Varying a minibinder against a Bacillus YopX domain protein

The target was a YopX protein domain-containing protein from Bacillus. The site examined consisted mostly of strands, together with neighboring loops and a short stretch of helix. Every structure and outcome described here came from computational prediction, and none was measured.

Target sequence: MIKFRAYDKHRKVMCDVLNINFDSDIIHIKNPKTNEYWGRELKELNMLQFIGQNDSKGAKIYEGDIIETSQYRWVVEPIGSRDRDGQIGICVSVNGNGENWPVDESILSGTVIGNIFVNPELLEN

Starting binder, a 67-residue minibinder: MTQQEFFEYVKKEAFERLAKAFREENGVELDEEDEEQIREYIRENIIEILAALRSGSFKPRTLKRRR

In silico complex, binder last:
Amino acid sequence: MIKFRAYDKHRKVMCDVLNINFDSDIIHIKNPKTNEYWGRELKELNMLQFIGQNDSKGAKIYEGDIIETSQYRWVVEPIGSRDRDGQIGICVSVNGNGENWPVDESILSGTVIGNIFVNPELLEN
Amino acid sequence: MTQQEFFEYVKKEAFERLAKAFREENGVELDEEDEEQIREYIRENIIEILAALRSGSFKPRTLKRRR
Repeated sequence: MIKFRAYDKHRKVMCDVLNINFDSDIIHIKNPKTNEYWGRELKELNMLQFIGQNDSKGAKIYEGDIIETSQYRWVVEPIGSRDRDGQIGICVSVNGNGENWPVDESILSGTVIGNIFVNPELLEN
Repeated sequence: MTQQEFFEYVKKEAFERLAKAFREENGVELDEEDEEQIREYIRENIIEILAALRSGSFKPRTLKRRR
């Protein structure tokens, strides 16, 4: 399944992406909590892709999500941010050396607890 | 590549790949109406095209000329 979210930098809310207007570069987004929708320019958003994998509770994992496992918190990196084209997603530990790991069974056994945009406090120990 | 740079890449690459497939299927060079048909397809499918190009899996649909 192909799906995007977008963090609206002005309203500071995480939104569902409804449509991308190819000609105008306006992205139409909806706050899923209020069902309000509006348009934004790309520079006003952080576009975040579903990585194609779910956490242990069945929640979809997106770029920028923070996953908590028994030992660490992990930040999911943007798809294609490393030299690993076409690979399973990559995440980086918050409370380690900043080393990266594939989003494999050990990561998927955890749960999404927030994301770096709405929940930057989760990056602090 | 920045998010903006990738978006511009998608716009160009999607059109070029669809245009190539269009020319091959229909045996013609594109006119303005053909180009608009391709742009319309991109507009209707932009989210899927964006994701496919990001993952390196984009396979352009073979479109038949409407006229």

Each round altered the running best, which at first was the starting binder. Round 1 made the substitution A51R in binder helix 2. The starting binder could not be placed reliably on the target, so A51 had no known partners. Variant A51R behaved as a compromised binder in the prediction. Its placement was also uncertain, leaving no contacts to explain the result.

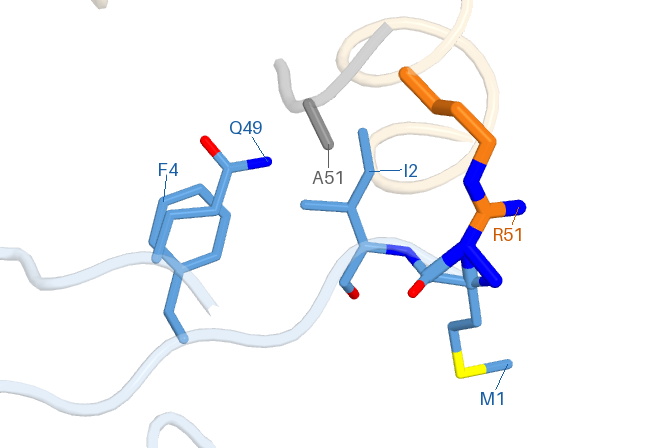
A51R is shown near target I2, F4 and Q49, with the old side chain gray, the new one orange and target residues blue. Throughout, dashed lines are the polar contacts of just the one model drawn; the text counts only contacts that most of the models share.

Round 2 introduced K11D in helix 1, reversing the charge of a residue whose partners were likewise unknown. The predicted outcome for binding was a decline. Again there was no dependable model of the complex.

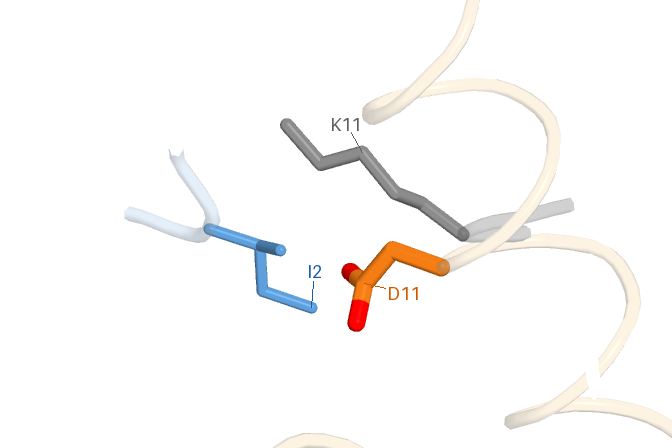
K11D is shown near target I2, with the old binder laid onto the new pose.

Round 3 tried Q3R near the beginning of helix 1. Predicted affinity diminished versus the running best, and the binder's position remained unresolved.

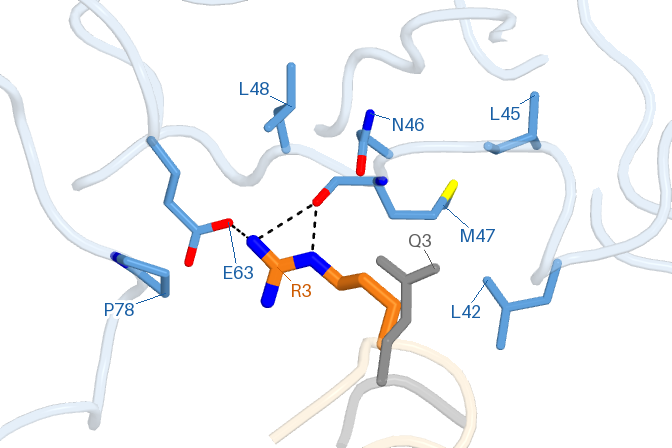
Q3R is shown with target L42, L45, N46 and M47.

Round 4 combined F7W and K11I in helix 1. The pair yielded a looser predicted binder, with no trustworthy pose and no way to separate the two effects.

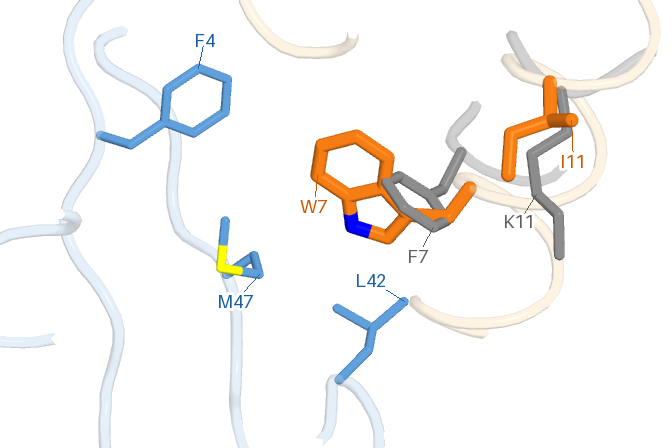
F7W and K11I are shown with target F4, L42 and M47, the old binder laid onto the new pose.

Round 5 paired I42L and L53F in helix 2, neither of which replaced a residue with known contacts. This variant was modelled as an improved binder and became the running best. It now had a credible pose, in which binder L42 lay against target F22, while binder F53 made no consistent contact. Leucine may have suited the aromatic ring better, but neither substitution was tested alone.

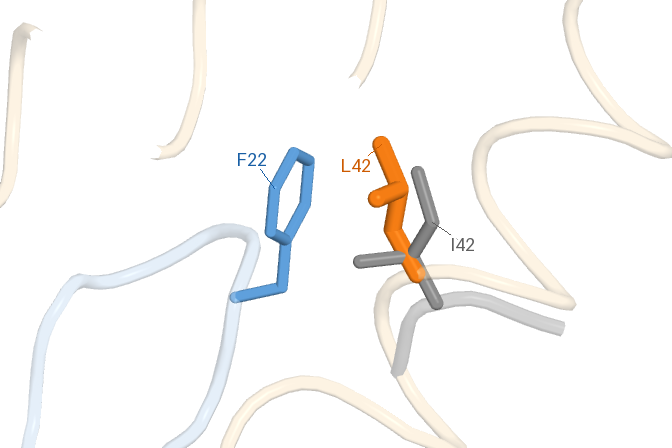
I42L is shown beside target F22.

Round 6 applied Q3R to the new running best. Binder Q3 rested against target L42 and hydrogen-bonded to the backbone of target L45 and M47. The computed outcome was a steep decline, and the defined pose was lost. Glutamine's amide can both donate and accept hydrogen bonds, a pattern that the longer, charged arginine probably could not reproduce.

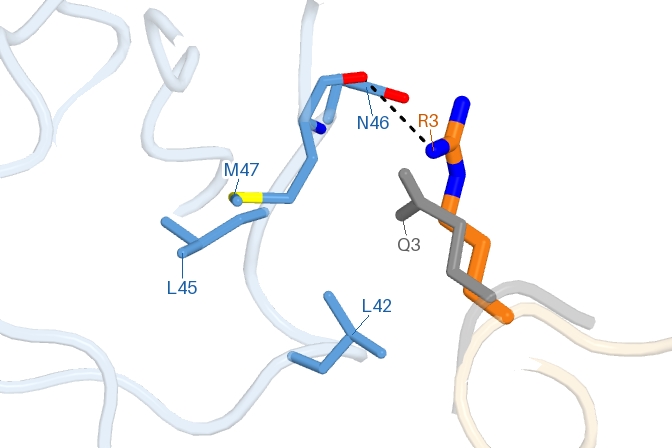
Q3R is shown beside target L42, L45, N46 and M47.

Round 7 combined I47L and L50N in helix 2. Binder I47 touched target F4, N19 and I20, and binder L50 also met F4. Predicted affinity fell far below that of the running best, and no reliable pose remained. Placing polar asparagine against an aromatic ring was a plausible cause, although the altered branching at position 47 could have contributed.

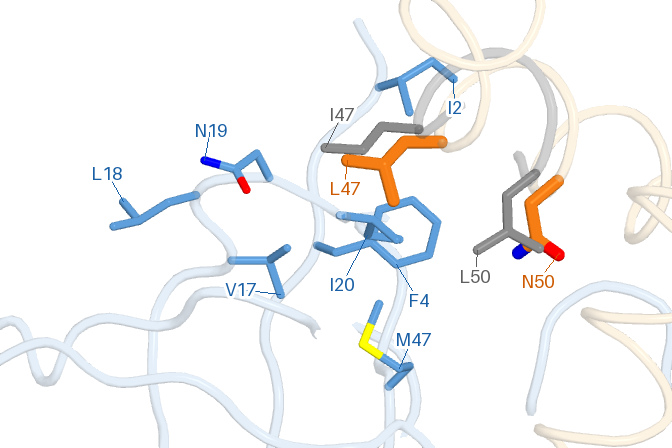
I47L and L50N are shown with target F4, V17, N19 and I20.

Round 8 made R54A in helix 2. The arginine lay against target F4, hydrogen-bonded to target Q49 and formed a salt bridge with target E63. R54A yielded a tighter predicted binder and was carried forward. The alanine only grazed target Q49, I79 and I88, but the pose shifted. The backbone of binder A51 gained a hydrogen bond to target Q49, and binder Q4 reached target L42, while some other contacts were lost. Removing the long side chain may have let the whole binder settle more favorably.

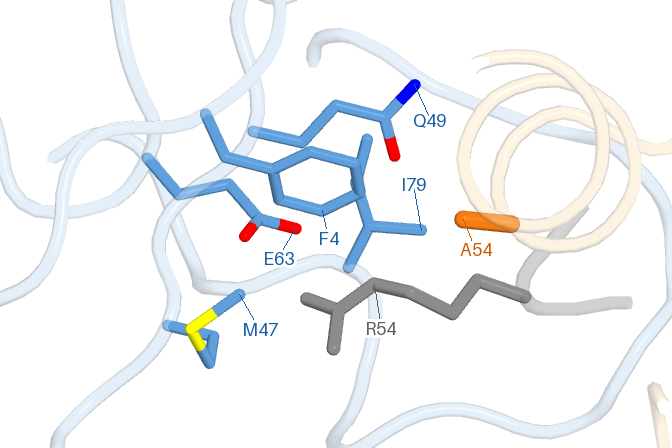
R54A is shown with target F4, Q49, E63 and I79.

Round 9 tried I46G in helix 2, where the isoleucine contacted target I20 and F22. Variant I46G behaved as a greatly improved binder in the prediction and became the running best. Binder G46 formed a backbone-to-backbone hydrogen bond with target I20. As the pose shifted, binder F7 and V10 met target F22 and binder R39 met target D23, although hydrogen bonds from binder Q4 and K11 were lost. Glycine usually destabilizes a helix, but here its small size apparently let the two backbones approach each other.

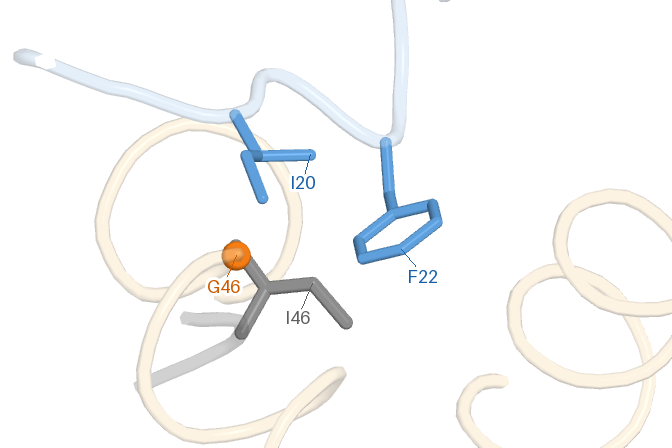
I46G is shown beside target I20 and F22.

Round 10 introduced G46L, replacing the glycine that bonded to target I20. The predicted outcome was a large decline. Leucine touched target I20 and F22, much as isoleucine had, but the backbone bond disappeared and the binder moved, taking its F7 and V10 away from F22. This supported the idea that bulk at position 46 held the chains apart.

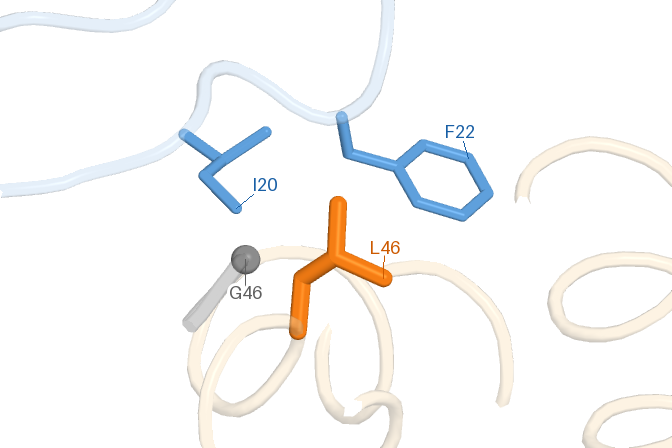
G46L is shown beside target I20 and F22.

Round 11 made V10W in helix 1, where the valine touched target F22. Modelled affinity diminished sharply versus the running best, and the binder could no longer be placed with confidence. Tryptophan was probably too large for the space beside that ring.

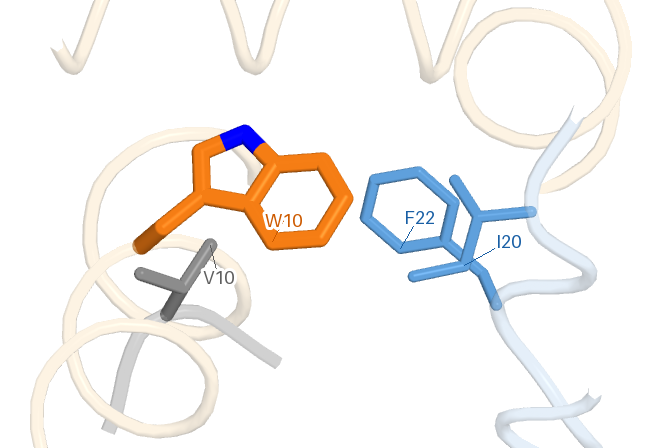
V10W is shown with target I20 and F22.

Round 12 tried I47P, replacing a side chain that now contacted target F4, V17, N19 and I20. It yielded a binder predicted to be about equivalent to the running best, so I47 was kept. Proline retained target F4 and I20, and binder E48 gained a contact with target I2. The remaining hydrophobic contacts seemed sufficient, perhaps helped by the new one.

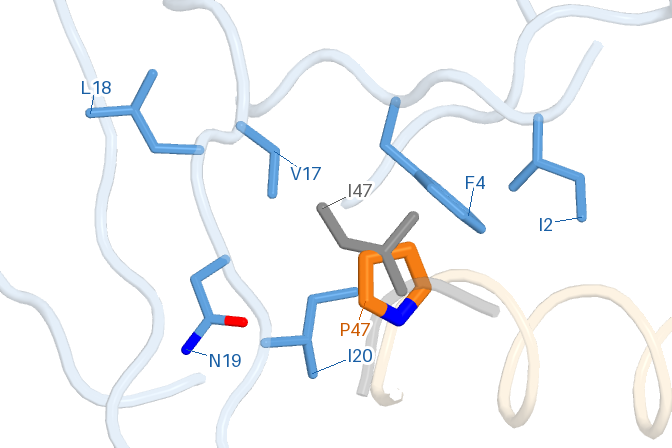
I47P is shown with target I2, F4, V17, N19 and I20.

Round 13 made R43Q in helix 2. Binder R43 lay against target N21 and D23, formed a salt bridge with D23, and hydrogen-bonded through its backbone to target N19. Variant R43Q was modelled as a severely compromised binder. Glutamine kept the N19 and N21 contacts but lost D23, and neighboring binder L42 lost both its packing and its backbone bond with target F22. The charge pair probably helped hold this stretch of helix against the target loop.

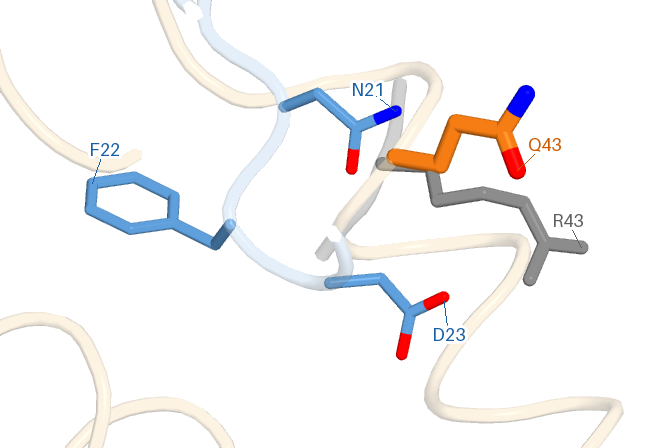
R43Q is shown with target N21, F22 and D23.

Round 14 introduced K11I on its own. The lysine ran alongside target F22 and D25 and formed a salt bridge with D25. The computed outcome was a large decline, with no dependable pose. Isoleucine offered hydrocarbon but no charge, suggesting that the salt bridge mattered.

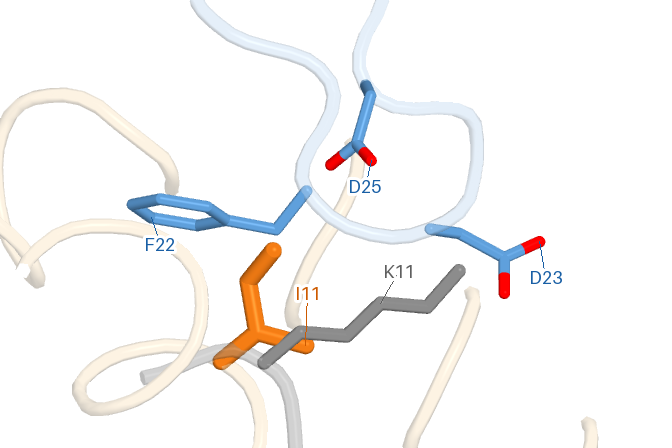
K11I is shown with target F22, D23 and D25.

Round 15 combined F7L and I47Y. Binder F7 sat among target F22, I27, L42 and M47, while binder I47 covered target F4, V17, N19 and I20. Predicted affinity dropped far below that of the running best. In a shifted pose, the leucine touched target I20, D25 and L42, and the tyrosine made only a backbone hydrogen bond to target N19. Binder L42 also lost its backbone bond to target F22. Either the smaller residue at 7 or the larger one at 47 could have disturbed the fit.

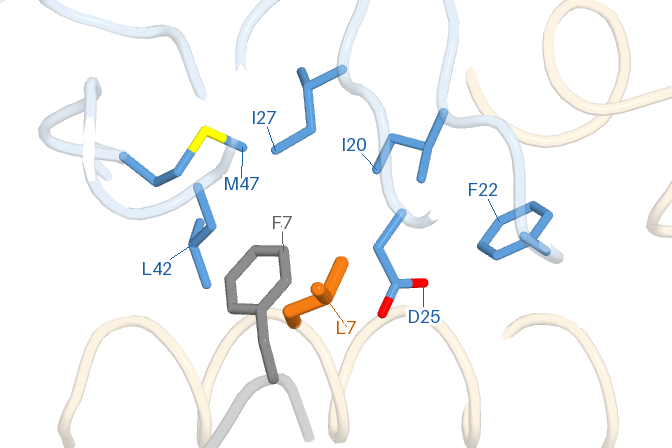
F7L is shown with target I20, F22, D25, I27, L42 and M47.

Round 16 tried K11W, again replacing the lysine that met target F22 and D25. It yielded a much looser predicted binder whose placement was uncertain. An aromatic ring apparently could not replace the flexible, positive side chain either.

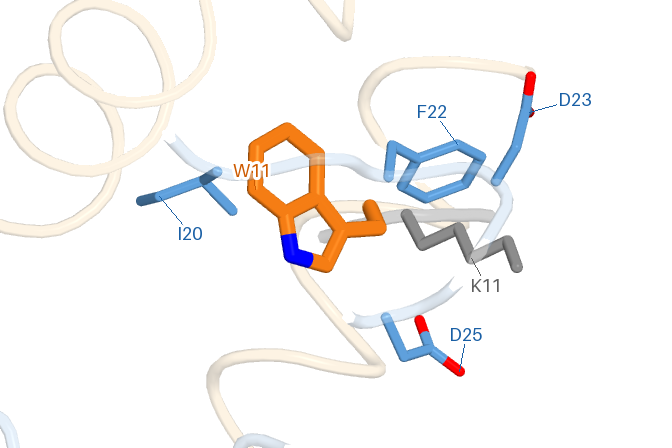
K11W is shown with target I20, F22, D23 and D25.

Round 17 made Q3M. The glutamine touched target L42 and M47 and hydrogen-bonded to the backbone of target L45 and M47. Variant Q3M behaved as a compromised binder in the prediction. Methionine kept only the contact with target L42. Since the two side chains are similar in size, the missing amide was the likely reason.

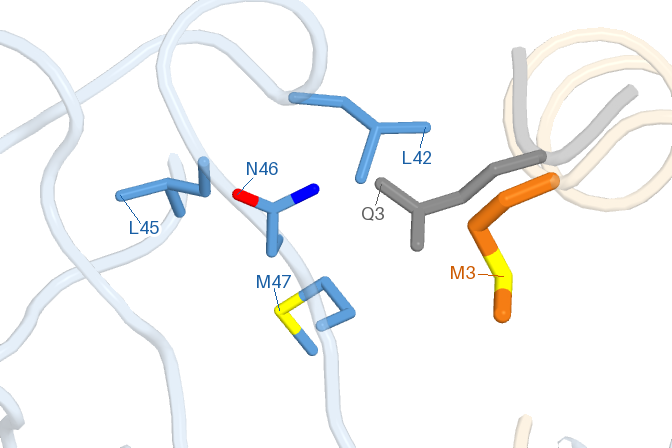
Q3M is shown with target L42, L45, N46 and M47.

The best design overall came from round 9. It carried I42L, I46G, L53F and R54A, had a confidently modelled interface, and was predicted to bind far better than the starting binder.

Its sequence: MTQQEFFEYVKKEAFERLAKAFREENGVELDEEDEEQIREYLRENGIEILAAFASGSFKPRTLKRRR

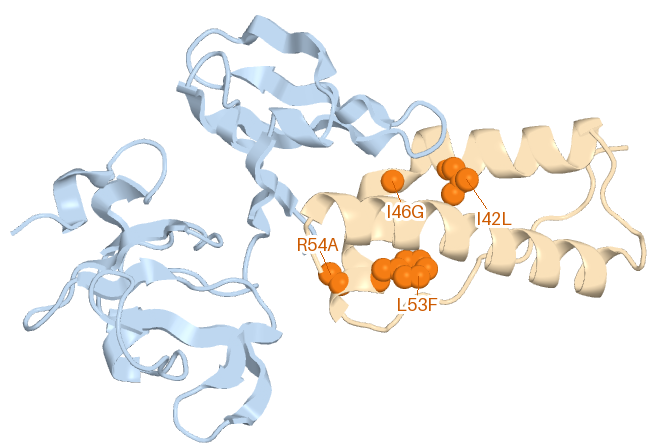
The final complex is shown with the target pale blue, the binder pale orange and the side chains that differ from the start as orange spheres.

Taken together, the predictions favored a binder that surrounded target F22 with hydrophobic side chains from both helices, namely F7, V10, L42, I49 and L50. Binder I47, L50 and A51 covered target F4, with proline tolerated at 47. Glycine was favored at 46, where the backbone bonded to target I20, and alanine was preferred to arginine at 54. Around this core, the models favored glutamine at 3 to bond with the target backbone, and positive residues at 11 and 43 to pair with target D25 and D23, respectively. They argued against adding bulk at 10 or 46, removing either charge, or replacing the amide at 3. Paired substitutions at 47 and 50, or at 7 and 47, also fared poorly, although their individual effects remained unknown.